The binder covers a mostly helical patch on a bacterial DUF5615 domain-containing protein. Aromatic and small side chains fill much of this surface, with a neighbouring strand and loops bearing charged residues along its edges.

Target sequence: MIKFLADENFNNQIVRGILRQNPDIDLVRVQDVNLSGFDDPTVLDWAAKQERIVLTHDVATMITFAYQRIQVGLSMPGLFEVSRRVPVGLAIEEIILIAECSLEGEWEGQVRFLPLR

Starting minibinder, 75 residues: QIFVKVLPYEEVKDHLDAKKGEVEFHKKKSGDYTIILAAKGEYVLFMMYPKNVDLTEEEVKEIVEKTVEEVKKLQ

Backbone model:
């Protein structure tokens, strides 16, 4: 099953909702792994080494660093950006569906905006 | 040494922190880089350059316009 890293400012209601509904999903937060306050390139590098897909609300900086990482040929297992305007329940449902239905490596080199359509 | 990624505006419009539903220029400094998020026509540009490269707002707009014209030629 694919694994996630939630960015420091990612909505904790979404994180708790995901884990309550499917506790088998491997999701950790930046603050849970001692990466609080670290810059986006460091967080992305850690996520890549851990084979984790990043969950973020940050459309400007995190996404730009992710695209740059892909362009220079570094591993990027995936990134999902969730708008703060998406209802919490919809975000939870979408991420659980992705976790349950995705193949390992399916999101390598991809930046996607949730919901997927 | 300017990094640029271009996406369709429709793909990202609901995710942008845009003034009155329109994205102009959002300049942020992040570590050793300046990050620009800009919209022009049907496109959104994610730009990044080292913070010691000091581009004026007008220079950034010129890059955005030229990039959009190049993307239109490629479809």
């Amino acid at each position: 099953m694919i694994k996630f890293l939630a960015d420091e400012n990612f909505n904790n209601q979404i994180v708790r909702g995901i884990l309550r509904q499917n506790p088998d999903i491997d999701l950790v937060r930046v603050q849970d792994v001692n990466l609080s306050g670290f810059d986006d390139p460091t967080v992305l590098d850690w996520a890549a080494k851990q084979e984790r897909i990043v969950l973020t609300h940050d459309v400007a900086t995190m996404i730009t660093f992710a695209y740059q990482r892909i362009q220079v040929g570094l591993s990027m297992p995936g990134l999902f950006e969730v708008s703060r305007r998406v209802p919490v329940g919809l975000a939870i449902e979408e991420i659980i569906l992705i976790a349950e239905c995705s193949l390992e490596g399916e999101w390598e080199g991809q930046v996607r905006f949730l919901p997927l359509r | 040494q300017i990094f640029v990624k271009v996406l369709p505006y429709e793909e990202v419009k609901d995710h942008l922190d845009a003034k009155k539903g329109e994205v102009e220029f959002h300049k942020k400094k992040s570590g050793d880089y300046t990050i620009i998020l800009a919209a022009k026509g049907e496109y959104v540009l994610f730009m990044m350059y080292p913070k010691n490269v000091d581009l004026t707002e007008e220079e950034v707009k010129e890059i955005v316009e030229k990039t959009v014209e190049e993307v239109k030629k490629l479809q």

All structures and outcomes here are predicted by computer, and none comes from a laboratory measurement. Each variant is built from, and compared with, the best design so far, called the template. Mutations are always in the binder.

Q: What does K28Y do in a binder loop?

A: The variant is level with the template by the score and is set aside. K28 only grazes target A60 and T61, whereas the tyrosine ring rests against both. Extra contact here brings no evident advantage.

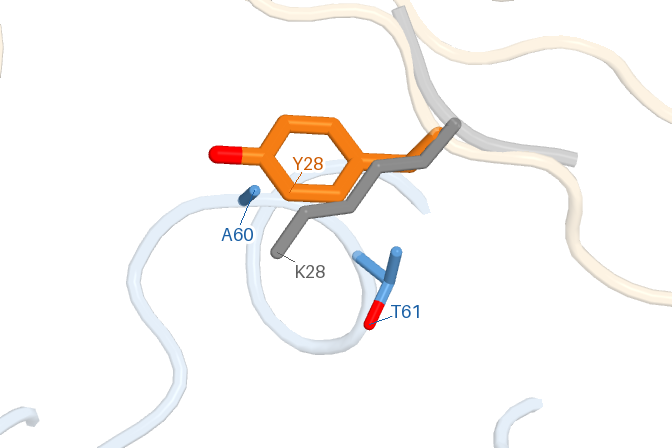
K28Y beside target A60 and T61, with the old side chain gray, the new one orange and target residues blue. In every panel, a dashed line is a polar contact in that particular model; some don't hold up in repeat predictions, and the text doesn't count them.

Q: How does E11G, in the first helix, fare?

A: It is far inferior by the score and is dropped. E11 hardly meets target F113, yet with glycine the binder has no reliable predicted placement. So small a contact does not explain this. Glycine's flexibility may weaken the helix that presents binder V12, D14 and H15 to the target.

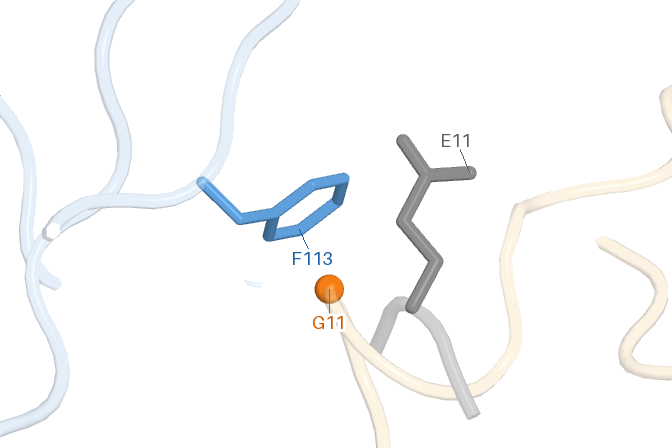
E11G and target F113, with the variant overlaid on the template's pose.

Q: What about L16I, in the loop after that helix?

A: By the score this variant is superior, and it becomes the template. Both side chains lie against target V59, but a backbone hydrogen bond to target R85 disappears. Binder H26 gains contact with target A60, while binder S30 leaves target F65. Isoleucine branches closer to the backbone, which may settle the loop differently while keeping a hydrophobic partner for V59.

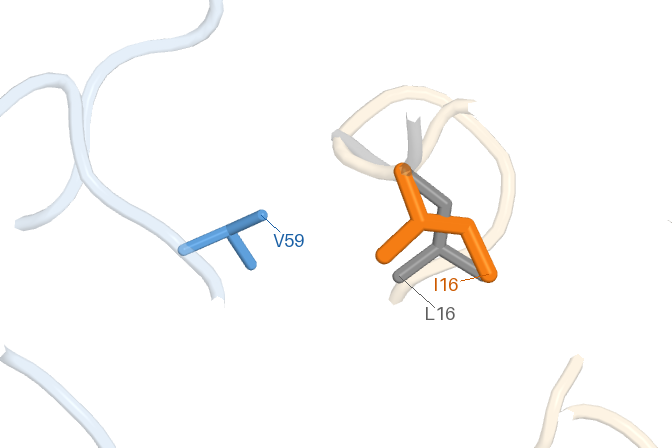
L16I next to target V59.

Q: What happens with L7T in the first strand and L37F in the third?

A: The pair is far inferior by the score, so neither stays. L7 lies against target Y67 and F113, while the shorter, more polar threonine just brushes Y67. The bulkier F37 meets target V59 in place of A60. Contacts gained elsewhere do not compensate. Losing the leucine between two aromatic rings is a plausible cost, though either mutation could be responsible.

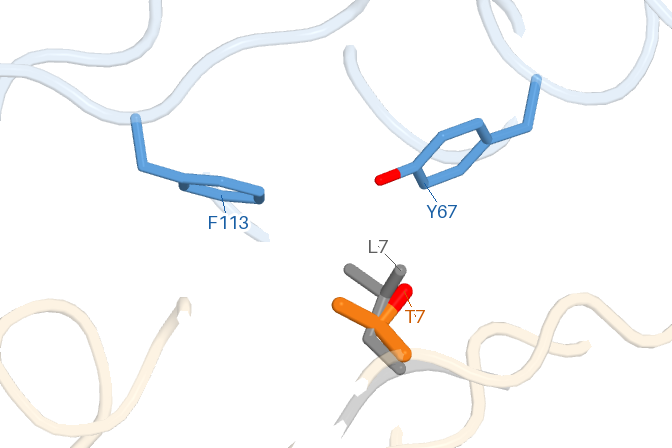
L7T with target Y67 and F113.

Q: And S30K in a loop, together with Y33N in the third strand?

A: The score is about unchanged, and the template stays. S30 only skims target T61 and F65, whereas lysine hydrogen-bonds to the backbone of target G37. Position 33 gives up most of its contact with F65, and binder K28 gains a hydrogen bond to T61. These changes may cancel, or each may matter little.

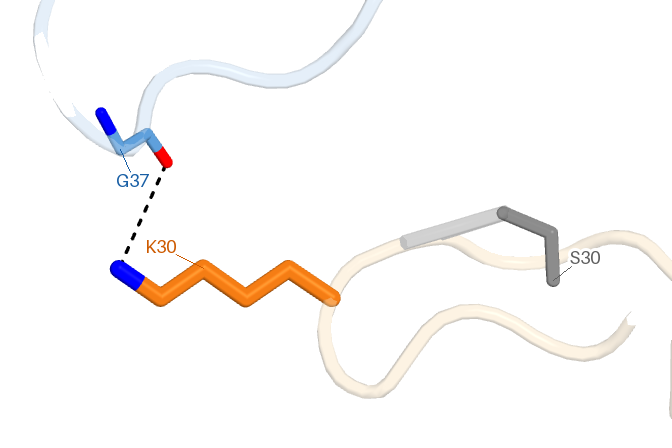
S30K and target G37, with the old binder overlaid on the new pose.

Q: How do the loop mutation D17E and the fourth-strand mutation M47F perform?

A: They are inferior by the score and are discarded. D17 forms a salt bridge with target R85, but glutamate, equally charged and one carbon longer, finds no lasting partner. Position 47 is only marginally in contact with target T64 either way. The lost bridge may contribute, as may the difficulty of fitting a ring at 47.

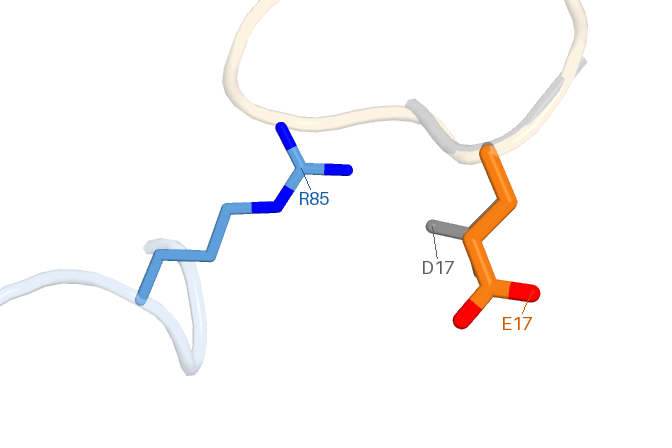
D17E near target R85.

Q: What follows from H15W in the first helix and I35Q in the third strand?

A: The result is far inferior by the score, and the template is kept. The binder can no longer be placed with confidence. H15 had hydrogen-bonded to target E81 and nestled against it, S83 and F113, while I35 covered target T61, T64 and F65. Tryptophan may be too large for the first site, or glutamine too polar for the second.

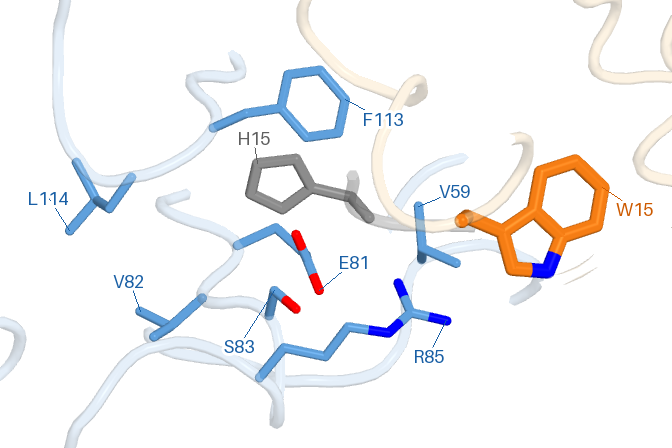
H15W amid target E81, S83, R85 and F113, with the variant overlaid on the template's pose.

Q: What if Y33N is paired with V12L in the first helix?

A: This combination is superior by the score, and both mutations enter the template. Leucine, like valine, sits against target F113, and its greater reach may suit that ring better. N33 again keeps only a trace of contact with target F65. The earlier neutral result with Y33N hints that leucine supplies the gain, but neither mutation is tested alone.

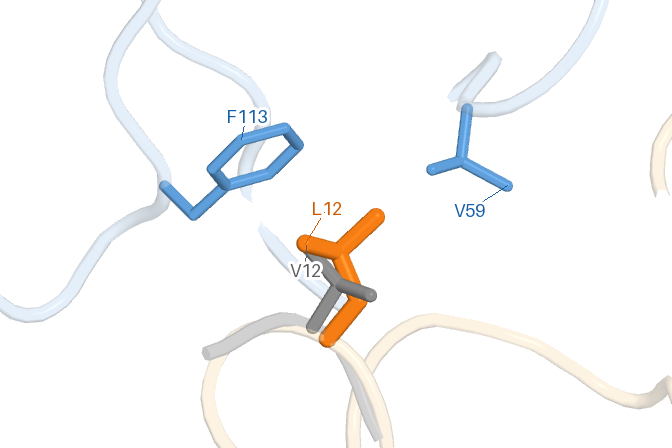
V12L beside target V59 and F113.

Q: Where do K5Q, in the first strand, and H15N lead?

A: To a variant far inferior by the score, which is not kept. Q5 still leans on target Y67, as lysine does. N15 retains the hydrogen bond to target E81 and contact with F113, but loses S83. Binder D14 also loses its backbone hydrogen bond to target R85, and binder F46 leaves target T64. Histidine's ring may provide a fit that the smaller amide cannot, although the lost charge at 5 could matter too.

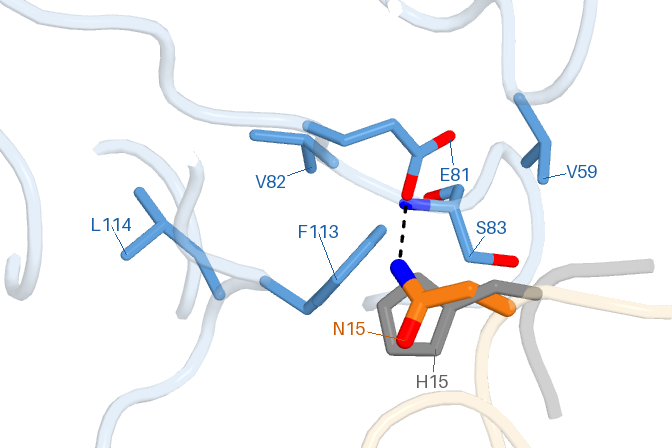
H15N among target E81, S83, F113 and L114.

Q: How does D17S fare alongside I35V?

A: The score rates the pair superior, making this the new template. Serine gives up the salt bridge to target R85, but binder D14 now forms one in place of its backbone hydrogen bond to that residue. V35, a carbon smaller than isoleucine, still covers target T61, T64 and F65. Binder K29 also settles against target G37 and D39. The credit cannot be divided, but a bridge from position 17 appears dispensable.

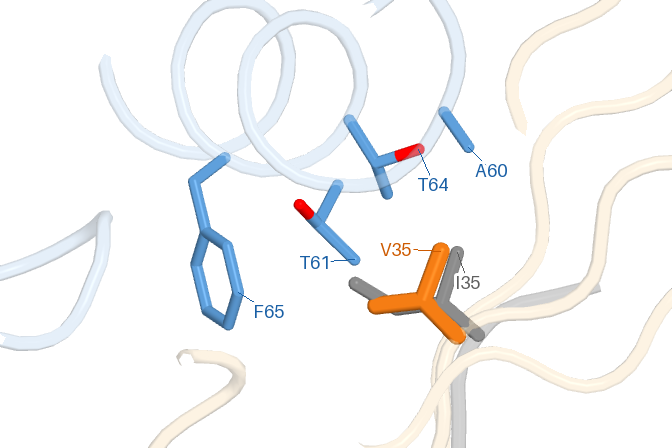
I35V with target A60, T61, T64 and F65.

Q: What comes of K5E plus the loop mutation K29R?

A: Far inferior by the score, this variant has no dependable pose and is dropped. In the template, K5 lies on target Y67. K29 forms a salt bridge with target E8, touches G37 and D39, and shares a backbone hydrogen bond with D40. Arginine's broader tip may not fit this acidic niche, or the reversed charge at 5 may be to blame.

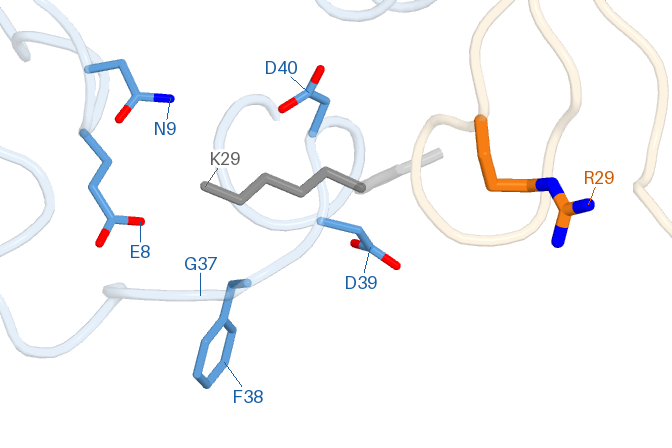
K29R near target E8, G37, D39 and D40, with the variant overlaid on the template's pose.

Q: What about L12E and D14I, both in the first helix?

A: Together they are far inferior by the score, and neither is adopted. The model finds no convincing binding arrangement. L12E puts a charge where leucine meets target F113, while D14I removes the carboxylate that pairs with target R85. Each plausibly mismatches its partner.

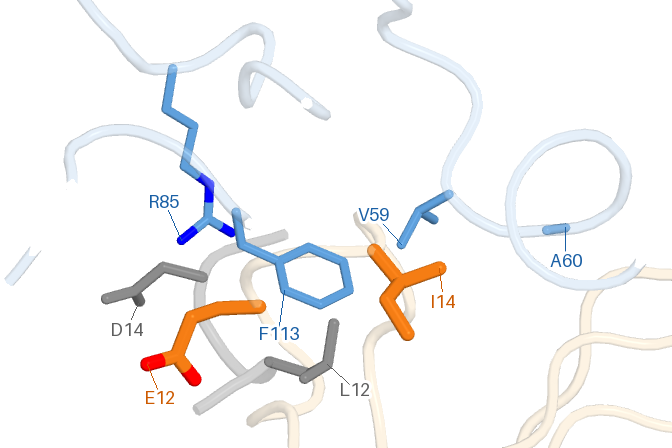
L12E and D14I near target V59, R85 and F113, with the variant overlaid on the template's pose.

Q: How does S30P do with F46Q in the fourth strand?

A: By the score it is far inferior, leaving the template in place. S30 touches target F65 in the template, but proline makes no stable contact. F46 covers target V59, I63 and T64, whereas glutamine hydrogen-bonds to the V59 backbone and shifts to Y67. The bridge from binder D14 to target R85 vanishes, though binder K28 gains salt bridges to target D40 and D58. New polar links seem a poor substitute for hydrophobic cover, and proline may also distort its loop.

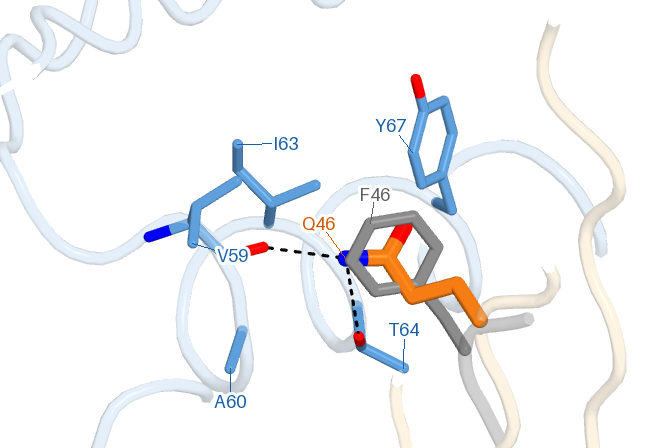
F46Q with target V59, I63, T64 and Y67.

Q: What does S30E do by itself?

A: It proves far inferior by the score and is rejected. Serine's contact with target F65 gives way to an uncertain placement of the whole binder. Target D40 and D58 are nearby, so charge repulsion is a likely cause. That would fit the earlier tolerance of lysine here.

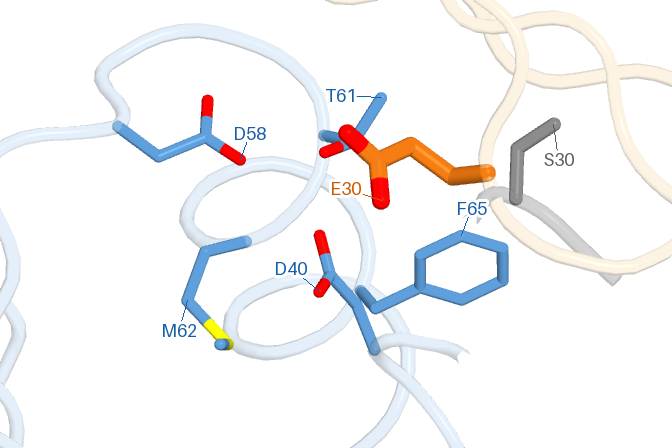
S30E near target D40, D58 and F65, with the variant overlaid on the template's pose.

Q: And V4K in the first strand, combined with F46M?

A: The variant is far inferior by the score, so the template stands. Position 4 scarcely reaches target Q71 before or after. M46 keeps target I63 and adds Y67, but abandons V59 and T64. Binder L7 also loses target F113, and binder H26 loses target A60 and T61. A flexible chain may fill this site less well than a flat ring, though lysine could instead disturb the binder's own sheet.

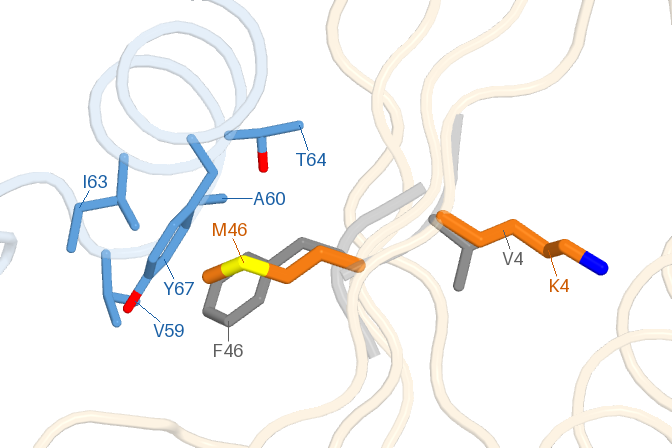
F46M and V4K, with target V59, I63, T64 and Y67.

Q: What is the effect of F3M and L7Q, both in the first strand?

A: They come out inferior by the score and are not retained. F3 spans target T64, Y67, Q68 and Q71, while methionine keeps only T64 and Q71. Q7 trades leucine's packing against target Y67 and F113 for a hydrogen bond to Y67. The strand probably suffers from covering less aromatic surface, although the two effects cannot be separated.

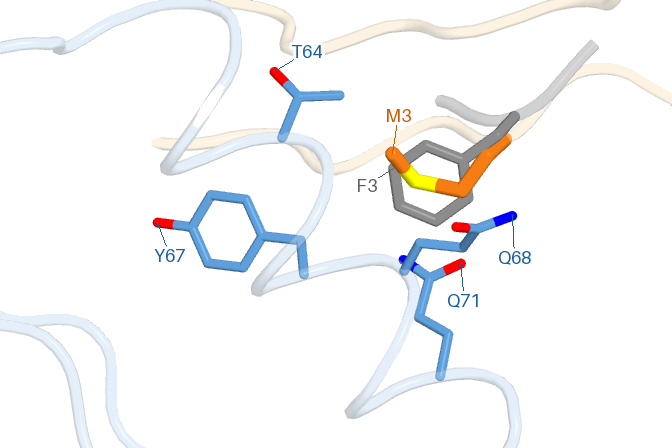
F3M beside target T64, Y67, Q68 and Q71.

Q: How does L12K fare alone?

A: The score marks it far inferior, and leucine stays. Lysine still lies against target F113, but binder K29 loses target G37 and D39, and binder L37 loses target V59. A charge beside this hydrophobic spot may unsettle the wider interface, in keeping with the variant containing L12E.

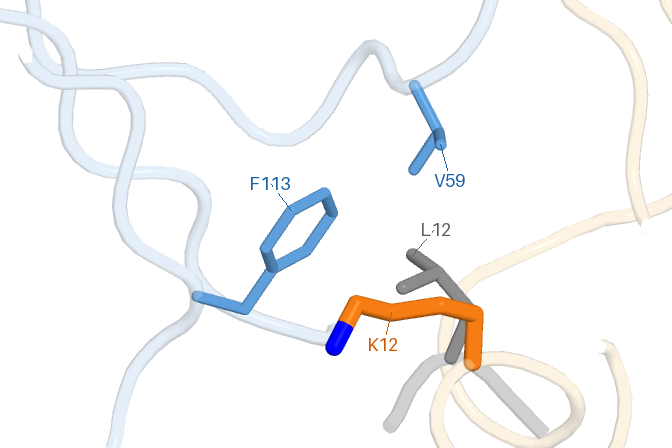
L12K next to target V59 and F113.

The best design overall carries V12L, L16I, D17S, Y33N and I35V. It is far superior to the starting binder by the score, and its interface is predicted with confidence.

Final sequence: QIFVKVLPYEELKDHISAKKGEVEFHKKKSGDNTVILAAKGEYVLFMMYPKNVDLTEEEVKEIVEKTVEEVKKLQ

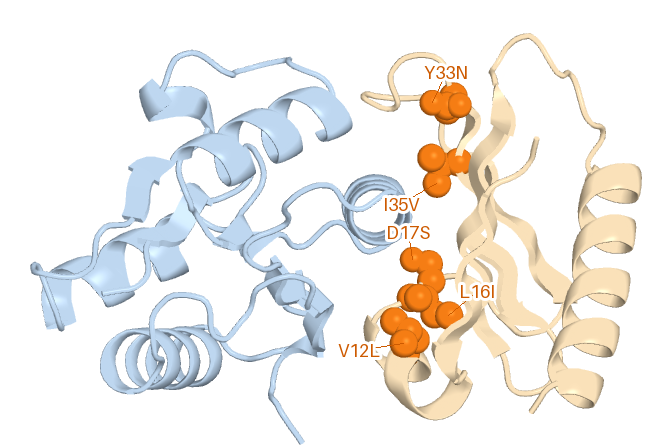
The final complex, with the target pale blue, the binder pale orange and side chains that differ from the start as orange spheres.

The predictions favor a hydrophobic centre for a binder to this target. Binder F3, F46, M48 and V35 cover the target helix around T64, with aromatic rings preferred at 3 and 46. Aliphatic side chains suit the adjoining surface: L7 against target Y67 and F113, L12 against F113, and I16 and L37 against V59. At the edges, the favored design pairs binder H15 with target E81, D14 with R85, and K29 with E8, and rests K5 on Y67. It needs neither an acid at 17 nor a ring at 33.

Single mutations argue most directly against glycine at 11, lysine at 12 and glutamate at 30. With less certainty, the paired mutations argue against polar replacements at 7, 35 and 46, and against altering K5, D14, H15 or K29.